Improving a minibinder against a GIY-YIG nuclease family protein

The target is a GIY-YIG nuclease family protein from Eubacteriales.

Target sequence: MVRIRISENLILIKQEFTDKIIIDEDIENQPKGNRGIYGLFIIENDFKECAYIGKSEIISSRITNHLYKIIDGNHAVIKLNKAFLDKESKILCEFVEPVEYRFDNYYKDAQRLASRECYWIDKYQEINQCIEQVPEGRRPDKNWWNEQAKK

Starting binder sequence: NDKAYKEAVKIANKALKEIKKEKKSADDKTKKVLSIFETSLRVSLKELKEAKSDGHDEVVSDVIEIIKFQVKFFKEFINQ

Predicted starting complex, target first:
Amino acid sequence: MVRIRISENLILIKQEFTDKIIIDEDIENQPKGNRGIYGLFIIENDFKECAYIGKSEIISSRITNHLYKIIDGNHAVIKLNKAFLDKESKILCEFVEPVEYRFDNYYKDAQRLASRECYWIDKYQEINQCIEQVPEGRRPDKNWWNEQAKK
Amino acid sequence: NDKAYKEAVKIANKALKEIKKEKKSADDKTKKVLSIFETSLRVSLKELKEAKSDGHDEVVSDVIEIIKFQVKFFKEFINQ
Repeated sequence: MVRIRISENLILIKQEFTDKIIIDEDIENQPKGNRGIYGLFIIENDFKECAYIGKSEIISSRITNHLYKIIDGNHAVIKLNKAFLDKESKILCEFVEPVEYRFDNYYKDAQRLASRECYWIDKYQEINQCIEQVPEGRRPDKNWWNEQAKK
Repeated sequence: NDKAYKEAVKIANKALKEIKKEKKSADDKTKKVLSIFETSLRVSLKELKEAKSDGHDEVVSDVIEIIKFQVKFFKEFINQ
């Protein structure tokens, strides 16, 4: 139920663009996989290139937003816009690393999530991928973090 | 914020009314496409209201942007 609510538009996009967009099962099927680090990859001729690394507390919602930007041709990472139009390319939305909540301190937990995003961006940039990217500046929602702590 | 939330609901509902009007005189092919826009907007409105009620501002912000794209794509479709 909770997974379906967050992912409904993502499922509709997957169904409409089955020949262009691949969604990692861990994004669709695992509530715990909804917080952490995700990646947008370009697949061409068995080669997988990282184009974008992001962080989110609800990855399925974030990826849906990214996909609408790509479909519009207006994503900031130009390679993604081009890959969507290229008949030889597909876009893979992948769950890269779960980052579980720690409820000792909001600011430490927010920084922990942000540091994993930076780690993966750096790893891919070491191999000349994700070169157009900087880390996202959006902070996790403190009220939502507090509500998760009560569970 | 509340202003952005209310605006997103307003433009989505306006687009849904426009879709219903366009469907009345559309051929079967066009009706199918319009129904896809209609379903997507209704899903987004549902998700927006649920996220707002839950206090999940990250999702509220994401779905507001999604609604804007959905309305833009619908308008482009009917104006081509």

All structures and binding effects described here are predicted by computation, and none has been measured in the laboratory.

The first mutant changes Phe73 to Tyr in helix 3 of the binder, where the phenyl ring rests against the target's Tyr68, Ile71 and Asp72. It underperforms the starting design by a wide margin in silico and is discarded. No reliable bound structure emerges, so the cause can only be inferred: the added hydroxyl may not fit, or may be buried without a hydrogen-bonding partner.

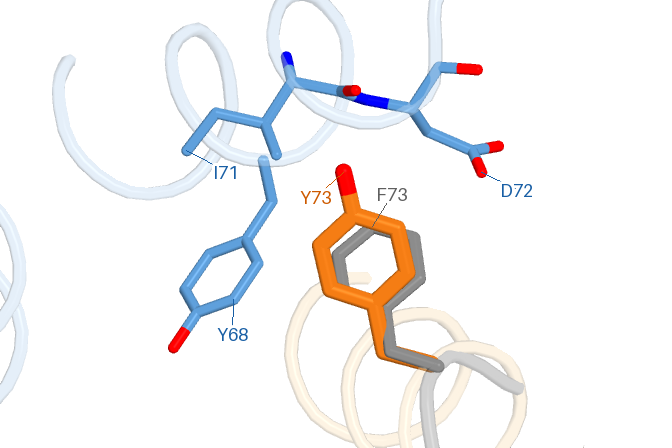
Phe73 to Tyr beside the target's Tyr68, Ile71 and Asp72, with the old side chain in gray, the new one in orange and target residues in blue. In every panel, a dashed line is a polar contact in that particular model; the text counts only contacts that most of the models share.

In helix 2 of the binder, Ser40 to Thr alters a residue that just grazes the target's Asn9, Leu12 and Tyr68. This mutant is predicted to bind worse, and the starting design remains the running best. Threonine makes the same faint contacts, which leaves the result unexplained, although its branched side chain is generally less comfortable in a helix.

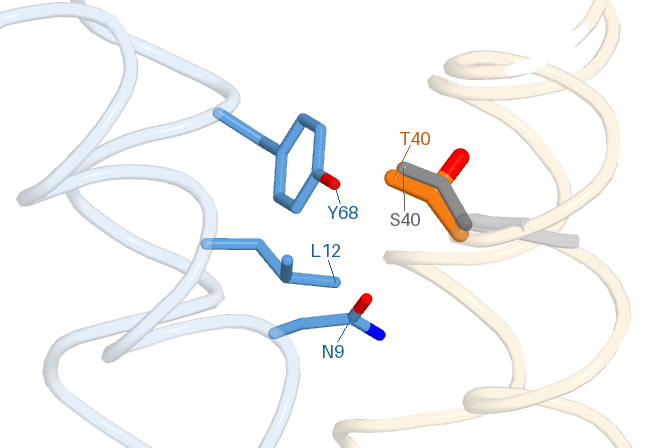
Ser40 to Thr, with the target's Asn9, Leu12 and Tyr68.

The next mutant pairs Lys46 to Leu with Glu47 to Gln, both in binder helix 2. Lys46 lightly brushes the target's Glu8, and Glu47 hydrogen-bonds to the backbone of that residue. The pair underperforms in silico and is dropped. Leu46 gains packing against the target's Arg5, but Gln47 loses the backbone bond, and the binder's His56 and Asp57 lose contacts with the target's Ile58 and Asp141, respectively. These losses may outweigh the gain, though neither mutation can be blamed individually.

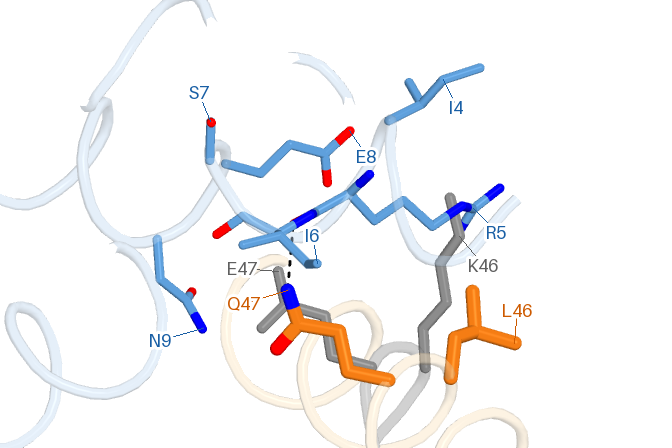
Lys46 to Leu and Glu47 to Gln, with the target's stretch from Ile4 to Asn9.

Thr39 to Lys and Val43 to Ile also lie in binder helix 2. Thr39 hardly reaches the target's Leu12, while Val43 sits against the target's Glu8 and Asn9. Predicted to bind better, this mutant becomes the running best, and both mutations are carried forward. Lys39 now packs against Leu12, and Ile43 keeps valine's partners. The hydrocarbon stem of lysine and the extra carbon of isoleucine probably cover this target helix more fully, but their contributions cannot be separated.

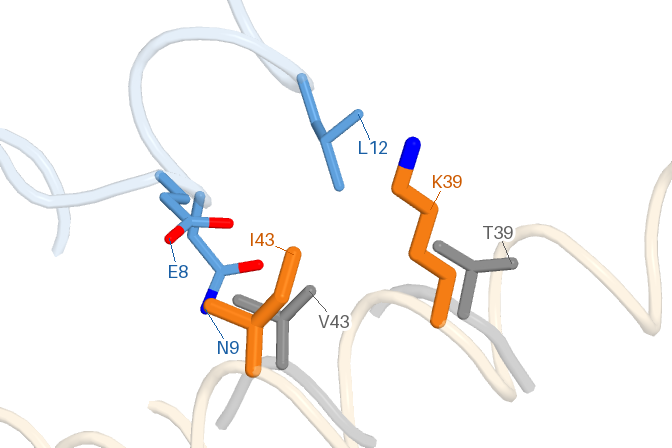
Thr39 to Lys and Val43 to Ile, with the target's Glu8, Asn9 and Leu12.

Phe69 to Thr replaces a ring in binder helix 3 that lies across the target's Tyr68, Lys69 and Asp72. The mutant outperforms the running best in silico and takes its place. Threonine still touches Tyr68 and Asp72. Elsewhere, the binder's Ser40 gains a backbone hydrogen bond with the target's Asn9, and the binder's Asp62 trades a bond with the target's Asn65 for one to the backbone of Arg62. The binder's Glu65 loses its links to the target's Asn65 and Lys69. A smaller side chain may let the helices settle better against this partly charged surface.

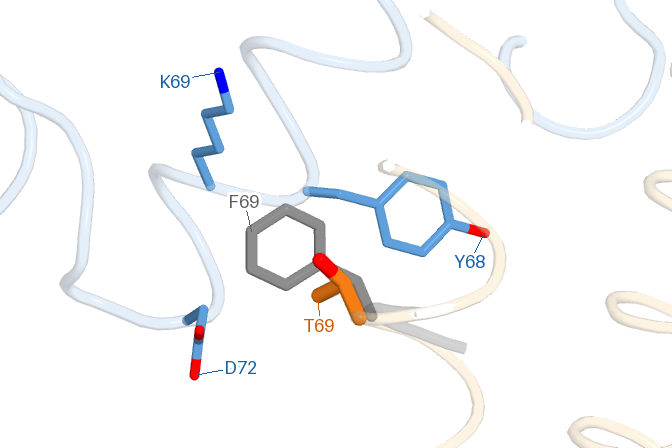
Phe69 to Thr, with the target's Tyr68, Lys69 and Asp72.

Ile43 to Ser is next combined with Glu65 to Arg. The binder's Ile43 rests on the target's Glu8 and Asn9, whereas Glu65, in helix 3, now only skims the target's Asn65. Predicted binding is far worse, so neither mutation is kept. The modelled complex is too uncertain to interpret. Serine may remove useful packing, arginine may be repelled by the target's nearby Lys69, or both may contribute.

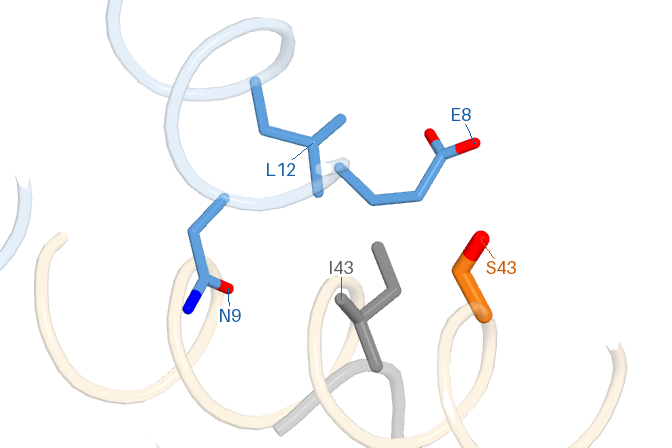
Ile43 to Ser, with the target's Glu8, Asn9 and Leu12.

Another mutant makes two changes in binder helix 2, Ser40 to Glu and Asp54 to Leu. Ser40 has its backbone hydrogen bond with the target's Asn9, and Asp54 makes only glancing contact with the target's Trp144. In silico the mutant underperforms severely and is set aside, with no trustworthy binding arrangement. A long, charged glutamate may crowd the space that serine occupies, but a role for Leu54 cannot be excluded.

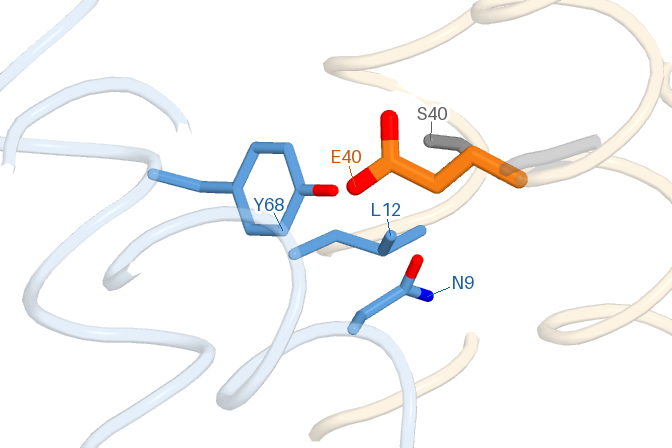
Ser40 to Glu, laid onto the earlier design's pose, with the target's Asn9, Leu12 and Tyr68.

Lys72 to Ser shortens a side chain in binder helix 3 that both packs against the target's Asp72 and forms a salt bridge with it. The mutant is predicted to bind worse, and the lysine stays. Serine scarcely reaches the aspartate, suggesting that this position benefits from length and positive charge.

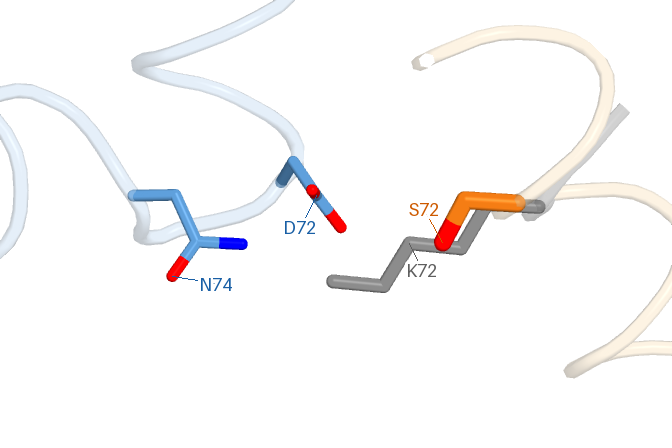
Lys72 to Ser, with the target's Asp72 and Asn74.

Ile66 to Val trims one carbon from a helix 3 residue of the binder that nestles against the target's Thr64, Asn65 and Tyr68. Predicted binding is essentially unchanged, and the running best keeps isoleucine. Valine touches the same residues, so either branched hydrophobic side chain appears sufficient.

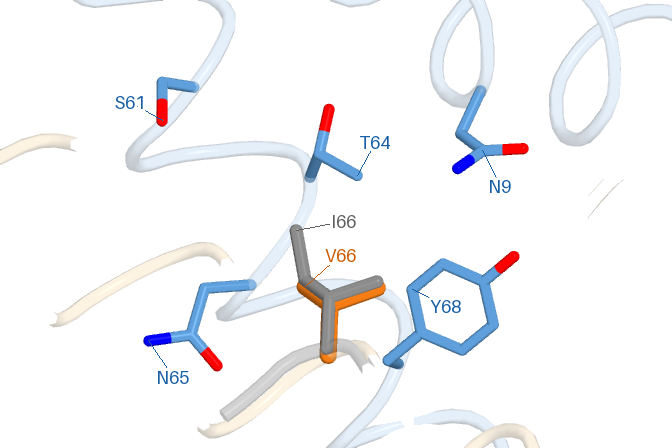
Ile66 to Val, with the target's Asn9, Ser61, Thr64, Asn65 and Tyr68.

The following mutant carries Ile43 to Leu and Gly55 to Leu. The binder's Ile43 contacts the target's Glu8 and Asn9, and Gly55, in the loop between helices 2 and 3, lies just within reach of the target's Asp141 and Trp144. This combination underperforms in silico and is not retained. Leu43 exchanges Asn9 for Leu12, while Leu55 adds little contact. The binder's Asp57 gains a backbone bond with Asp141, but its Glu47 loses the bond to Glu8, and its Asp62 loses hydrogen bonds to the target's Ser61 and Arg62. Either a different shape at position 43 or a stiffer loop could be shifting the binder.

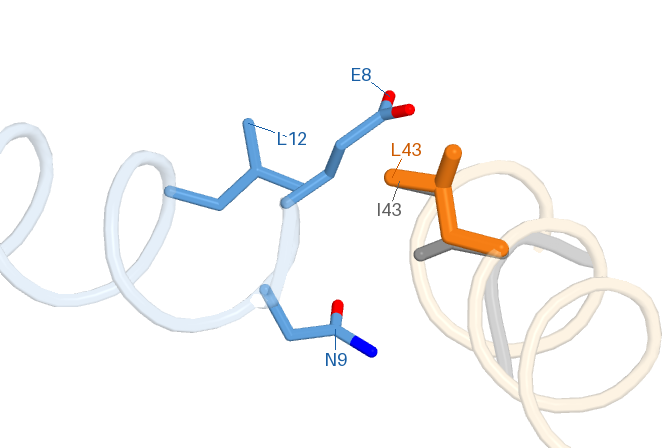
Ile43 to Leu, with the target's Glu8, Asn9 and Leu12.

Asp57 to Ser and Phe73 to Leu sit toward opposite ends of binder helix 3. Asp57 presses against the target's Asp141, a like charge, and Phe73 still contacts the target's Tyr68, Ile71 and Asp72. The mutant is predicted to bind better, and both mutations enter the running best. Ser57 hydrogen-bonds to Asp141, Leu73 packs only against Asp72, and the binder's Asp62 gains a salt bridge with the target's Arg138 while losing packing against Asn65. Replacing repulsion with a hydrogen bond is a plausible explanation, although neither mutation is tested alone. An aromatic ring at position 73 is evidently dispensable in this combination.

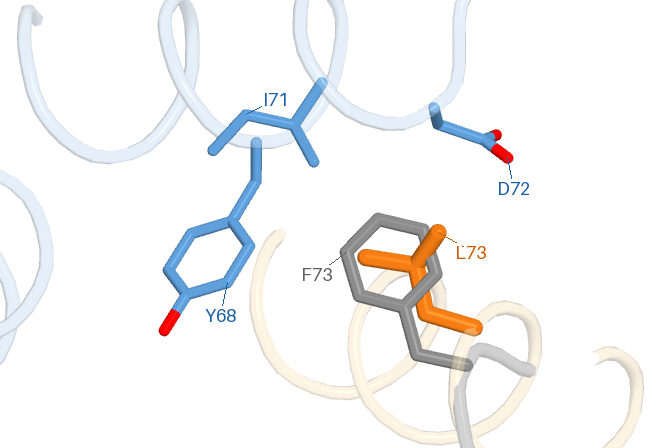
Phe73 to Leu, with the target's Tyr68, Ile71 and Asp72.

Ile43 to Arg is then paired with Asp62 to Leu. By now the binder's Ile43 touches the target's Glu8, Asn9 and Leu12. Asp62, in helix 3, hydrogen-bonds to the target's Ser61 and forms salt bridges with its Arg62 and Arg138. The mutant underperforms drastically in silico and is discarded. Its placement on the target is unreliable, but leucine cannot supply those polar interactions, and arginine may be too bulky for isoleucine's site. Either could account for the result.

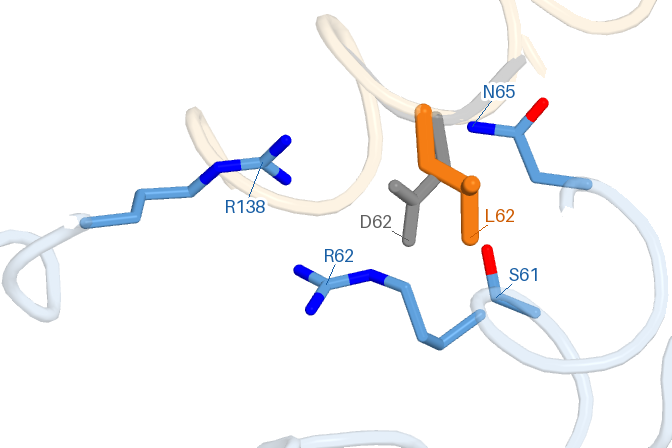
Asp62 to Leu, laid onto the earlier design's pose, with the target's Ser61, Arg62, Asn65 and Arg138.

Ser44 to Ala and Glu76 to Lys come next. In binder helix 2, Ser44 hydrogen-bonds to the target's Asn9, and in helix 3, Glu76 lies near the like-charged Asp72 of the target. The mutant performs about the same in silico, leaving the running best as it is. Lys76 gains a salt bridge with Asp72 and a bond to its backbone, but Ala44 loses the hydrogen bond. The binder's Lys46 also loses a salt bridge with the target's Glu8, and its Glu58 stops packing against the target's Arg62. Gains and losses may cancel, or each may matter little.

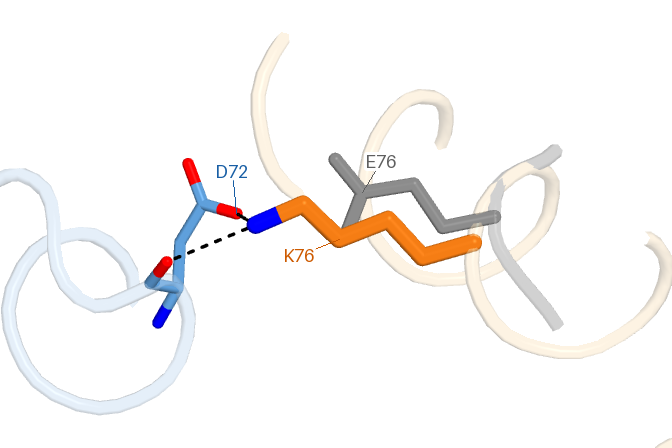
Glu76 to Lys, with the target's Asp72.

Asp54 to Glu lengthens a side chain in binder helix 2 that currently rests on the target's Val2. Predicted binding hardly changes, and aspartate is retained. Glu54 forms a salt bridge with the target's Arg3 instead, but an ion pair at a probably flexible chain end may be worth no more than the contact it replaces.

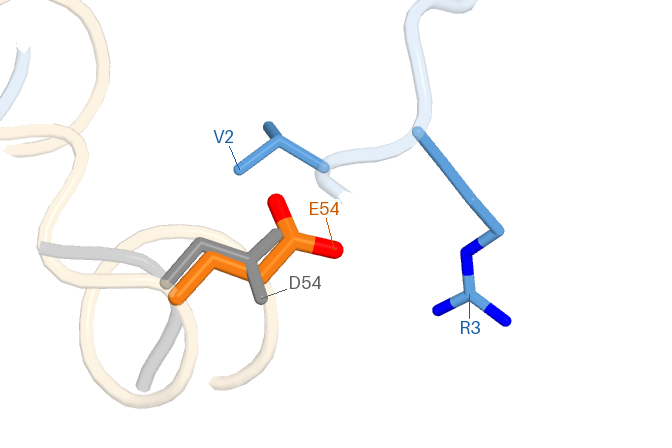
Asp54 to Glu, with the target's Val2 and Arg3.

Lys46 to Ser and Glu50 to Lys alter two charged residues in binder helix 2, which form salt bridges with the target's Glu8 and Arg5, respectively. In silico this mutant is on a par with the running best, which stands. Neither new residue holds a lasting contact with the target, and the binder's Glu47 no longer sits close to the like charge of Glu8. The bridges probably contribute little, or the relief of repulsion offsets their loss.

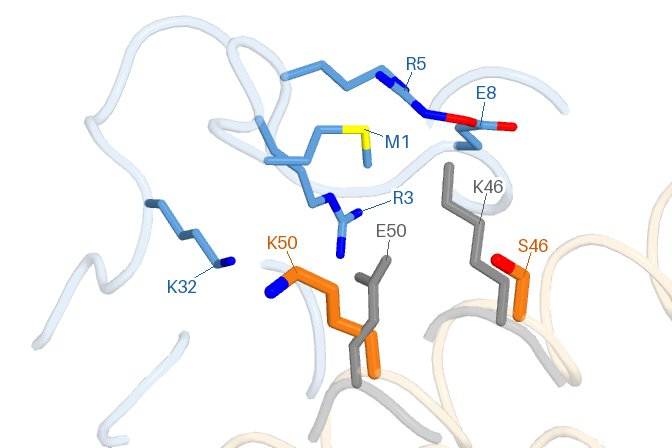
Lys46 to Ser and Glu50 to Lys, with the target's Met1, Arg3, Arg5, Glu8 and Lys32.

Asp62 to Ser changes, on its own, the binder residue that engages the target's Ser61, Arg62 and Arg138. The mutant is predicted to bind far worse and is not kept. Ser62 makes only a backbone hydrogen bond with the target's Asn65. The binder's Glu58 also loses its packing and hydrogen bond with the target's Glu57, and a new backbone bond from the binder's Ser57 to the target's Asp141 does not compensate. Together with the mutant containing Leu62, this suggests that a carboxylate facing the two arginines anchors the interface.

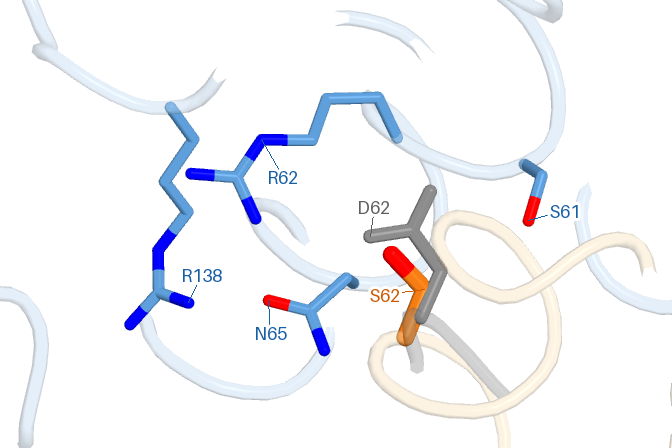
Asp62 to Ser, with the target's Ser61, Arg62, Asn65 and Arg138.

The best design overall carries Thr39 to Lys, Val43 to Ile, Asp57 to Ser, Phe69 to Thr and Phe73 to Leu. It far outperforms the starting design in silico, and its interface is modelled with confidence.

Final binder sequence: NDKAYKEAVKIANKALKEIKKEKKSADDKTKKVLSIFEKSLRISLKELKEAKSDGHSEVVSDVIEIIKTQVKLFKEFINQ

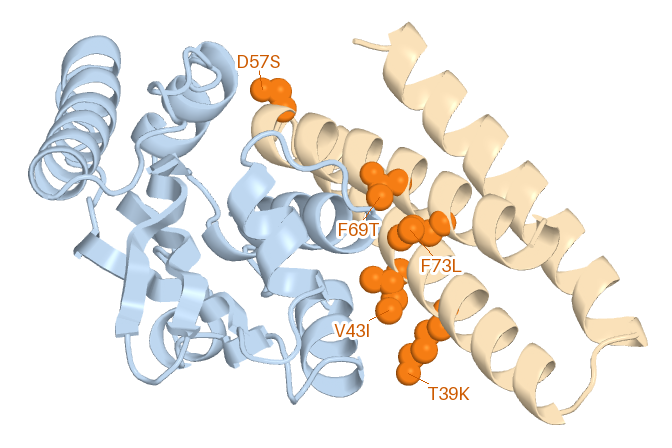
The whole final complex, with the target in pale blue, the binder in pale orange and the side chains that differ from the start as orange spheres.

Against this target, the predictions most clearly favor an aspartate at binder position 62, facing the target's Arg62 and Arg138, and a lysine at position 72, paired with the target's Asp72. Along the rest of binder helix 3, they favor isoleucine or valine at 66 and a compact threonine at 69, both against the target's Tyr68. Serine at 57, beside the target's Asp141, and leucine at 73 are favored as a pair. In binder helix 2, they favor Lys39 together with Ile43, covering the target's Glu8, Asn9 and Leu12, and a small serine at 40. The salt bridges from binder positions 46, 50, 54 and 76 appear more negotiable.

The predictions argue against tyrosine at binder position 73, threonine at 40, and removing the charged side chain at 62 or 72. Serine, leucine or arginine at 43, glutamate at 40 and loss of the bond from the binder's Glu47 to the target's backbone also call for caution, although each is seen only alongside another change.